# Substitutions in a minibinder against a DUF3168 protein

Our target was a DUF3168 domain-containing protein from Methylocystaceae.

Target sequence: MAHPTVISAVTSRLETYWGERSAVFAPNVEGDAPEDGSPYVKLQFPASDQGRPIVNRRLYREEGGFRVVIAVEIGEGLAKASAWAEDIKSLFRDRKFSGVRTFVPGDIYVGDENSDGNYFVTALTVPYAFTFTG

Starting binder sequence: DEDYIQLNKDPDYIYKQMSKYYYDEDNPLSFYDPDDPNFRRIVYLVKKLTPGKPVPVSVVAKRIKRRMGKKVSYEYILNVIYALLN

Modelled complex:
Amino acid sequence: MAHPTVISAVTSRLETYWGERSAVFAPNVEGDAPEDGSPYVKLQFPASDQGRPIVNRRLYREEGGFRVVIAVEIGEGLAKASAWAEDIKSLFRDRKFSGVRTFVPGDIYVGDENSDGNYFVTALTVPYAFTFTG
Amino acid sequence: DEDYIQLNKDPDYIYKQMSKYYYDEDNPLSFYDPDDPNFRRIVYLVKKLTPGKPVPVSVVAKRIKRRMGKKVSYEYILNVIYALLN
Repeated sequence: MAHPTVISAVTSRLETYWGERSAVFAPNVEGDAPEDGSPYVKLQFPASDQGRPIVNRRLYREEGGFRVVIAVEIGEGLAKASAWAEDIKSLFRDRKFSGVRTFVPGDIYVGDENSDGNYFVTALTVPYAFTFTG
Repeated sequence: DEDYIQLNKDPDYIYKQMSKYYYDEDNPLSFYDPDDPNFRRIVYLVKKLTPGKPVPVSVVAKRIKRRMGKKVSYEYILNVIYALLN
């Protein structure tokens, strides 16, 4: 599980810059898609590798990735999903915020939720590193 | 066993050096944006609070937290201070 500060920082950044374009769902919370069929994005934080020490005696480094799930209306398909993915990649490509460093996001791929009849679901992964005190 | 900090370098010099280390995974300052106002305020306060001798990190961090309030967490302040000790 990612450090709580990473989860909070990434969630806040996505909500701040994307929250007016679609619903943003809490990380690692399974929930129902919007009942009105509107598109949404969701954050997931799979397991991360913590902590080779940095030379400073109290600092540790977490390395990991977070997953952004992009669910668009089924009829919009890959065209809309790809457009949204490019905007979301730009939001996290090579950024520094709250002590989190994000790197180059991967290309989108078809998500595990693609069996949902109302949505075309894709995902992308953003690699990150984070320093924190022990 | 408590760590101490005295920031001898000028904050402006620190910001200029951070721009040179854009991508250095082993330098903890490379994880911060030198233009972020909260980060810059913390660096300034560390310099101001340690003018003559080393001060315990916990004392500096608590004083910064009191001044900045809800703008930054105590954890974030500690992370910045230890990045400066690198």

Every structure and every shift in binding was predicted by computation, and none was checked by measurement.

## 1. F31Q

With F31Q, the binder's predicted grip neither tightened nor loosened. Phe31, in a binder loop, had rested against the target's Arg61, Arg101, Ala129, Phe130 and Thr131, whereas glutamine only grazed that area. The contacts did not explain why losing the ring was tolerated. The starting design stayed.

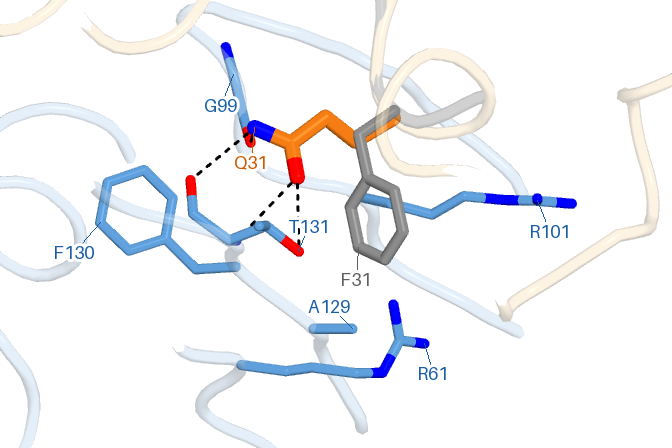
F31Q, with the old side chain gray, the new one orange, and target residues including Arg61, Arg101 and Phe130 blue. Here and below, any dashes link polar atoms that lie close in one sampled model; a bond that most other predictions lack is treated as absent in the text.

## 2. E75D

Predicted binding strength for E75D seemed level with the starting design, which again stayed. Glu75, in the binder's fourth helix, had hydrogen-bonded to the target's His3 and Thr5. The shorter aspartate made no lasting contact, but a new backbone hydrogen bond between binder Tyr22 and target Lys96 may have compensated.

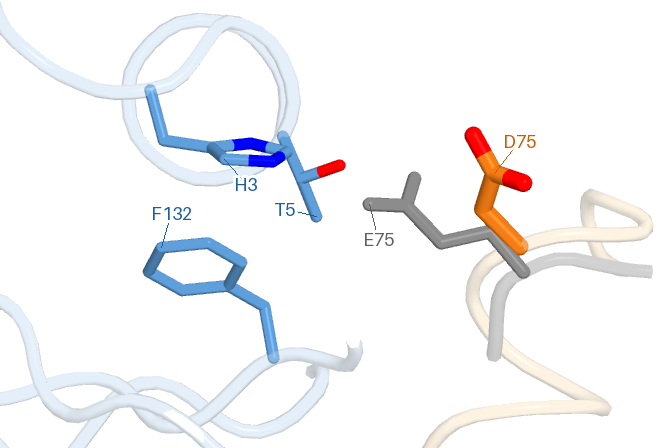
E75D beside target His3, Thr5 and Phe132.

## 3. E25R/D26W/S30F/Y82L

Where E25R/D26W/S30F/Y82L was made, predicted affinity fell sharply, and the variant was dropped. Binder Glu25 and Ser30 had made backbone hydrogen bonds with target Arg61 and Lys96, respectively, while binder Tyr82 lay against target Arg58, Leu59 and Thr133. The variant could not be placed reliably, and no single substitution could be blamed.

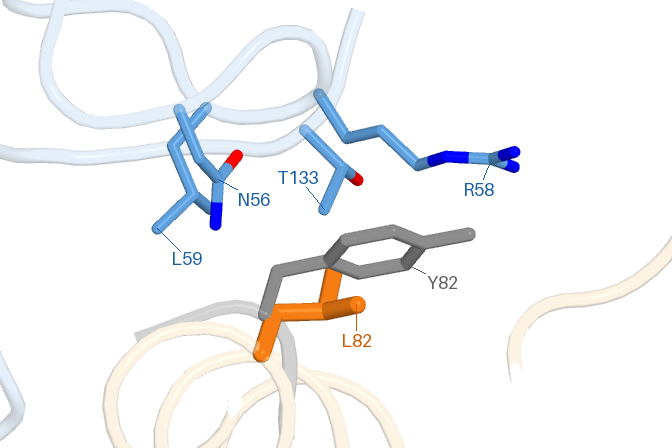
Y82L with target Asn56, Arg58, Leu59 and Thr133.

## 4. L78N

L78N was computed as likely tighter than the starting design. Leu78, in the binder's fourth helix, had only brushed target Thr133, while asparagine hydrogen-bonded to it. An amide probably suited this polar neighbor better than a hydrocarbon did. The backbone bond between binder Tyr22 and target Lys96 also appeared, and this became the best design so far.

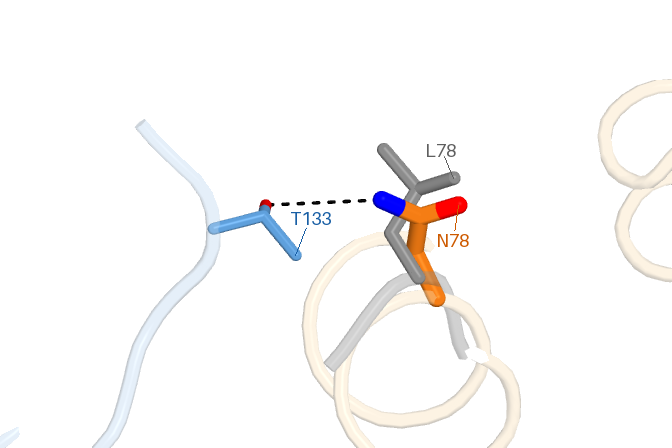
L78N next to target Thr133.

## 5. F31L/E75L/N78F/Y82V

F31L/E75L/N78F/Y82V was a large predicted regression from the best design so far, and was discarded. It removed the binder's rings at 31 and 82, along with the polar groups at 75 and 78 that had bonded to target Thr5 and Thr133. No trustworthy arrangement of the complex emerged, so the cost of each loss remained unknown.

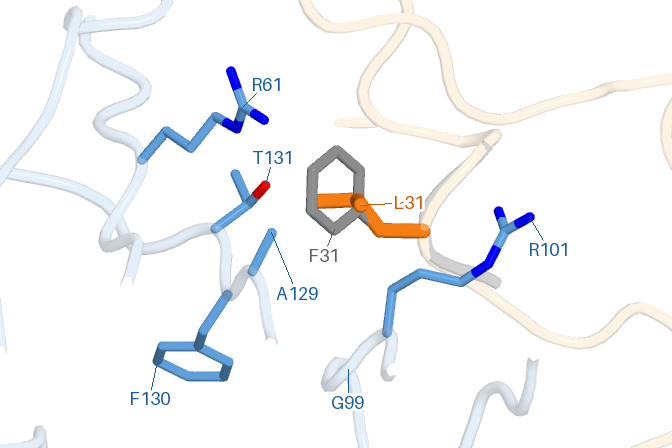
F31L among target residues including Arg61, Arg101 and Phe130.

## 6. F31W

With F31W in place, the modelled binder plausibly bound far worse, so Phe31 stayed. Tryptophan kept most of phenylalanine's partners and added a hydrogen bond to target Thr131, while binder Tyr22 gained one to target Asp94. Packing against target Phe130 was lost, however. Since glutamine had been tolerated with little packing, the larger ring's bulk seemed the likelier problem.

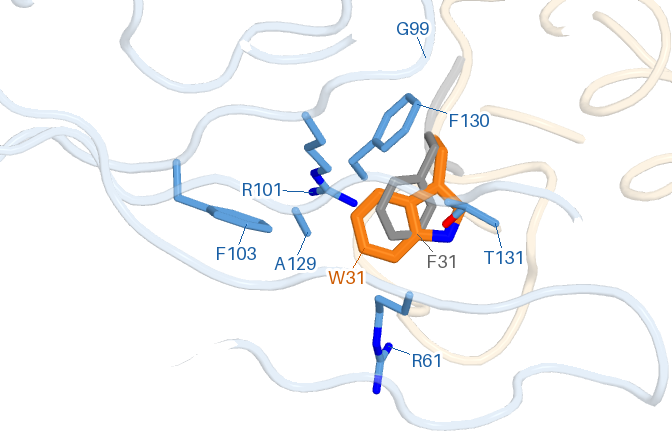
F31W with target residues including Arg61, Arg101, Phe130 and Thr131.

## 7. D26Y

The predicted grip of D26Y was about that of the best design so far. Aspartate and tyrosine alike only skimmed target Ile54 from this binder loop, which may be why trading a charge for a ring mattered so little. The substitution was not kept.

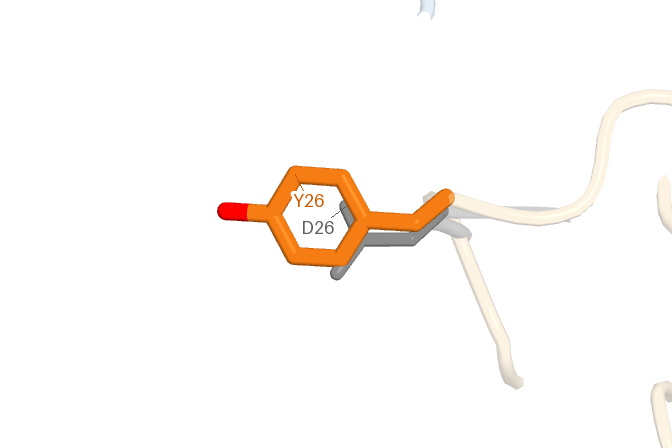
D26Y, with no target residue near enough to be drawn.

## 8. E25P

Computed binding strength for E25P seemed higher than for the best design so far, and it was carried forward with L78N. Binder Glu25 had leaned on target Phe103; proline instead settled against target Arg61, with a backbone hydrogen bond to it.

Nearby contacts shifted too. Binder Ser19 and Tyr21 gained backbone hydrogen bonds with target Lys96 and Arg101, respectively, and binder Tyr23 came to rest on Arg101. Binder Tyr22 lost its packing against Lys96 and its backbone bond with Arg101, and binder Phe31 eased off that arginine. Proline restricts the backbone, so it may have favored a loop shape that fitted this surface.

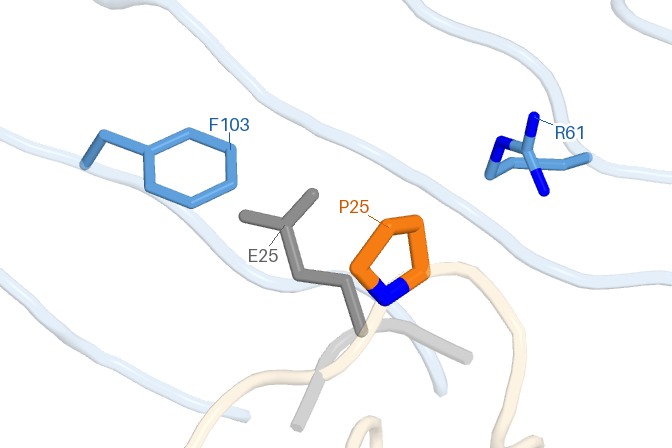
E25P with target Arg61 and Phe103.

## 9. K20E

With K20E, expected affinity dropped steeply, so Lys20 stayed. This binder loop lysine had only glancing contact with target Lys96, and glutamate found no stable partner despite its opposite charge. Binder Phe31 regained target Arg101, but binder Ser19, Tyr21 and Tyr22 lost their backbone bonds to the target. The charge reversal perhaps unsettled that whole stretch.

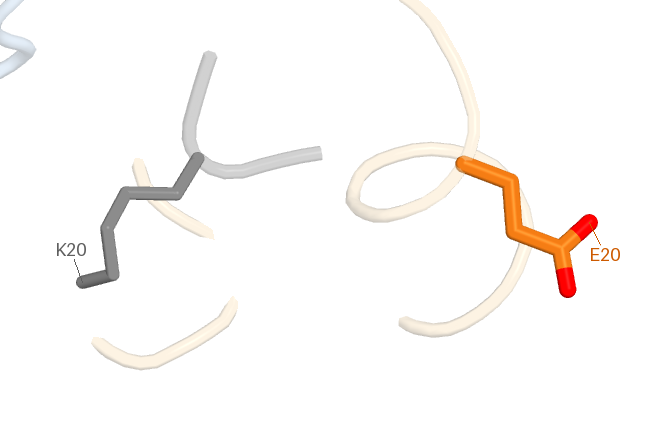
K20E, with the old binder laid onto the new pose and no target residue close enough to draw.

## 10. Y22R/Y76L/N78F/L85Y

Y22R/Y76L/N78F/L85Y was modelled as likely much looser than the best design so far, and was set aside. Binder Leu76 still met target Ser98, and binder Tyr85 found no lasting partner. Phenylalanine at 78 could not reproduce asparagine's hydrogen bond to target Thr133. Binder residue 22 switched its backbone bond from target Lys96 to Arg101, while binder Ser19 and Tyr21 lost theirs. Either the helix or the loop changes could have been responsible.

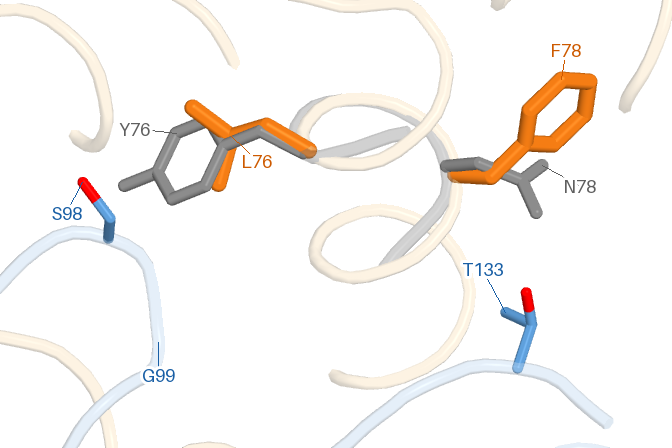
Y76L and N78F with target Ser98, Gly99 and Thr133.

## 11. S19N/Y23M/Y32A/A83K

S19N/Y23M/Y32A/A83K marked a major predicted setback and went no further. Binder Tyr23 had covered target Arg101, Phe103 and Ala129, and binder Tyr32 had lain over target Gly99. Losing those rings may have hurt, but so might changing binder Ser19, bonded to target Lys96, or putting a long lysine beside target Leu59. The variant's placement was too uncertain to show new contacts.

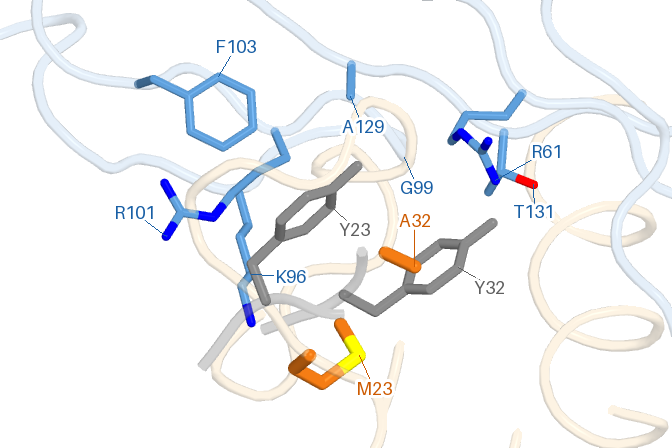
Y23M and Y32A, laid onto the earlier design's pose, with target residues including Gly99, Arg101 and Phe103.

## 12. Y76D

Carrying Y76D, the binder plausibly held the target much more weakly in the prediction, so Tyr76 stayed. That ring, on the binder's fourth helix, had pressed against target Ser98; with aspartate, no dependable complex was found. A short, charged side chain is costly to bury and probably could not replace the ring's broad surface.

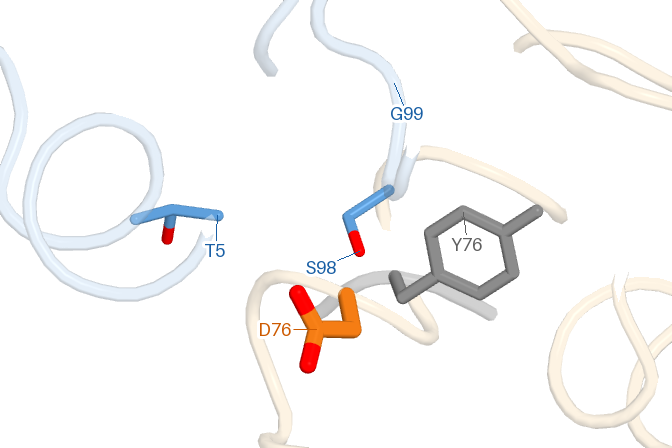
Y76D near target Thr5, Ser98 and Gly99.

## 13. K20R/Y22F/D26E/Y32Q

The predicted grip of K20R/Y22F/D26E/Y32Q loosened greatly, and the variant was dropped. In the best design so far, binder Asp26 formed a salt bridge with target Arg61, binder Lys20 and Tyr22 met target Lys96, and binder Tyr32 covered target Gly99. The new contacts could not be established. Y32Q was the least conservative substitution, but it was never tried alone.

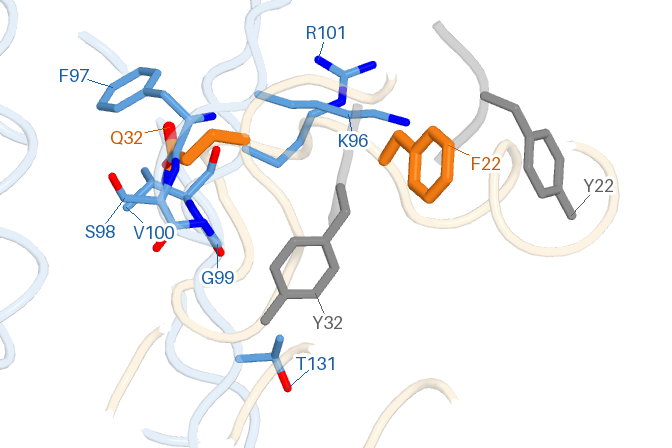
Y22F and Y32Q, laid onto the earlier design's pose, with target residues including Lys96, Gly99 and Arg101.

## 14. A83G

Modelled binding strength for A83G seemed far lower than for the best design so far, so Ala83 stayed. This binder residue had scarcely reached target Leu59, yet the variant had no convincing position on the target. That faint contact hardly explained the result; glycine's flexibility may instead have destabilized the fourth helix.

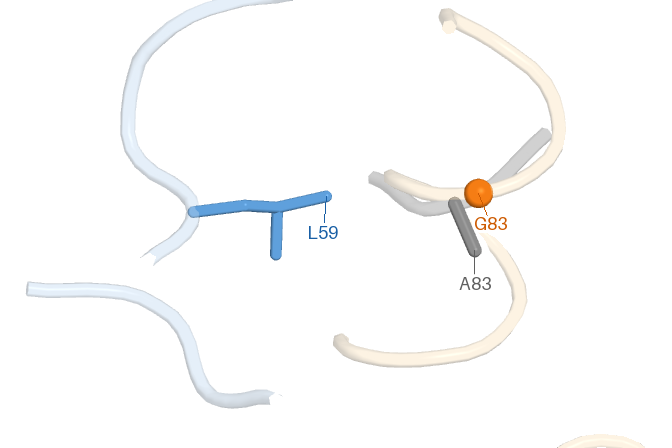
A83G, laid onto the earlier design's pose, beside target Leu59.

## 15. F31L/Y76Q/A83M/L85M

Where F31L/Y76Q/A83M/L85M was made, computed affinity plunged, and nothing was carried forward. The binder lost the rings facing target Phe130 and Ser98 and gained bulk near target Leu59, while its Leu85 had no regular contact to lose. With no reliable model of the complex, these effects could not be separated.

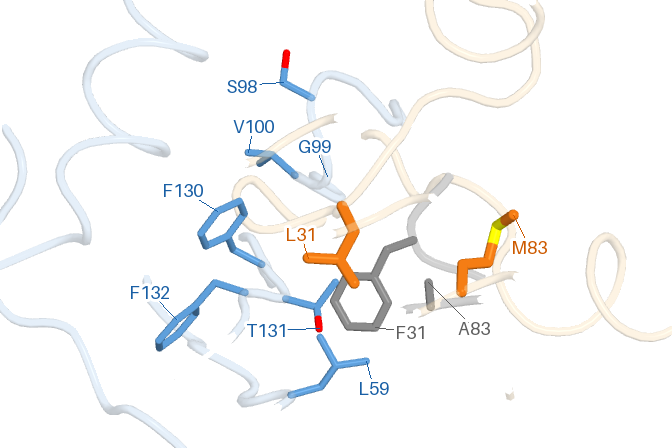
F31L and A83M, laid onto the earlier design's pose, with target residues including Leu59, Phe130 and Thr131.

## 16. Y22D/D26Y/S30D/L85W

Y22D/D26Y/S30D/L85W was a predicted improvement on the best design so far, and all four substitutions were kept. Binder Trp85 reached from the fourth helix to lie against target Asn56 and Arg58, where leucine had made no lasting contact. Binder Asp30 kept serine's backbone hydrogen bond with target Lys96 and added one with Arg101, and its negative charge may have suited those basic residues.

There were losses as well. Binder residue 22 gave up its backbone bond with target Lys96, residue 26 its salt bridge with target Arg61, and Asn78 its hydrogen bond to target Thr133. The gains apparently outweighed them, though no one substitution could be credited.

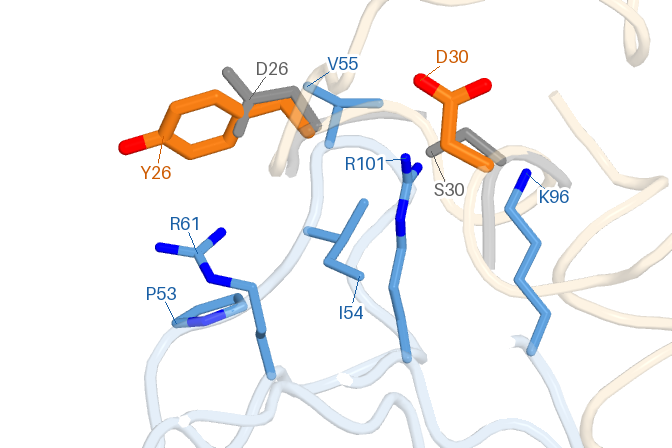
D26Y and S30D with target residues including Ile54, Arg61, Lys96 and Arg101.

## What the predictions favored

The best design overall carried Y22D/E25P/D26Y/S30D/L78N/L85W and was predicted to bind far better than the starting design.

Final binder sequence: DEDYIQLNKDPDYIYKQMSKYDYDPYNPLDFYDPDDPNFRRIVYLVKKLTPGKPVPVSVVAKRIKRRMGKKVSYEYINNVIYALWN

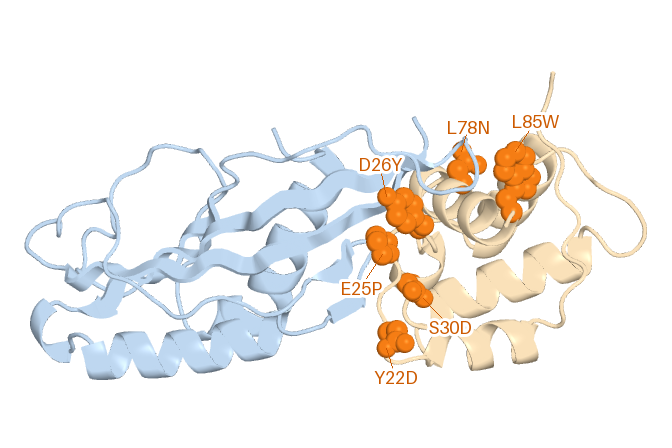
The whole final complex, with the target pale blue, the binder pale orange and the side chains that differ from the start as orange spheres.

So what did this target want? The predictions favored a binder loop combining rings with backbone hydrogen bonds. Its Pro25 met target Arg61, Pro28 met target Ile54 and Leu59, and Asp30 bonded with target Lys96 and Arg101. The binder's aromatic Tyr23, Phe31 and Tyr32 covered the surface around target Phe103, Phe130 and Gly99, respectively.

On the binder's fourth helix, they favored large aromatics at 76, against target Ser98, and at 82 and 85, around target Asn56 and Arg58. Polar side chains completed the interface: binder Glu75 bonded to target Thr5, Asn79 bonded to the backbone of target Thr133, and, outside the helix, Asp3 paired with target Arg58. Asparagine was preferred to leucine at binder position 78, although its hydrogen bond did not last.

The predictions argued against tryptophan at binder position 31, glutamate at 20, aspartate at 76 and glycine at 83, each very costly alone. Lys20 and Ala83 had hardly met the target, so a faint contact did not make a position safe to change.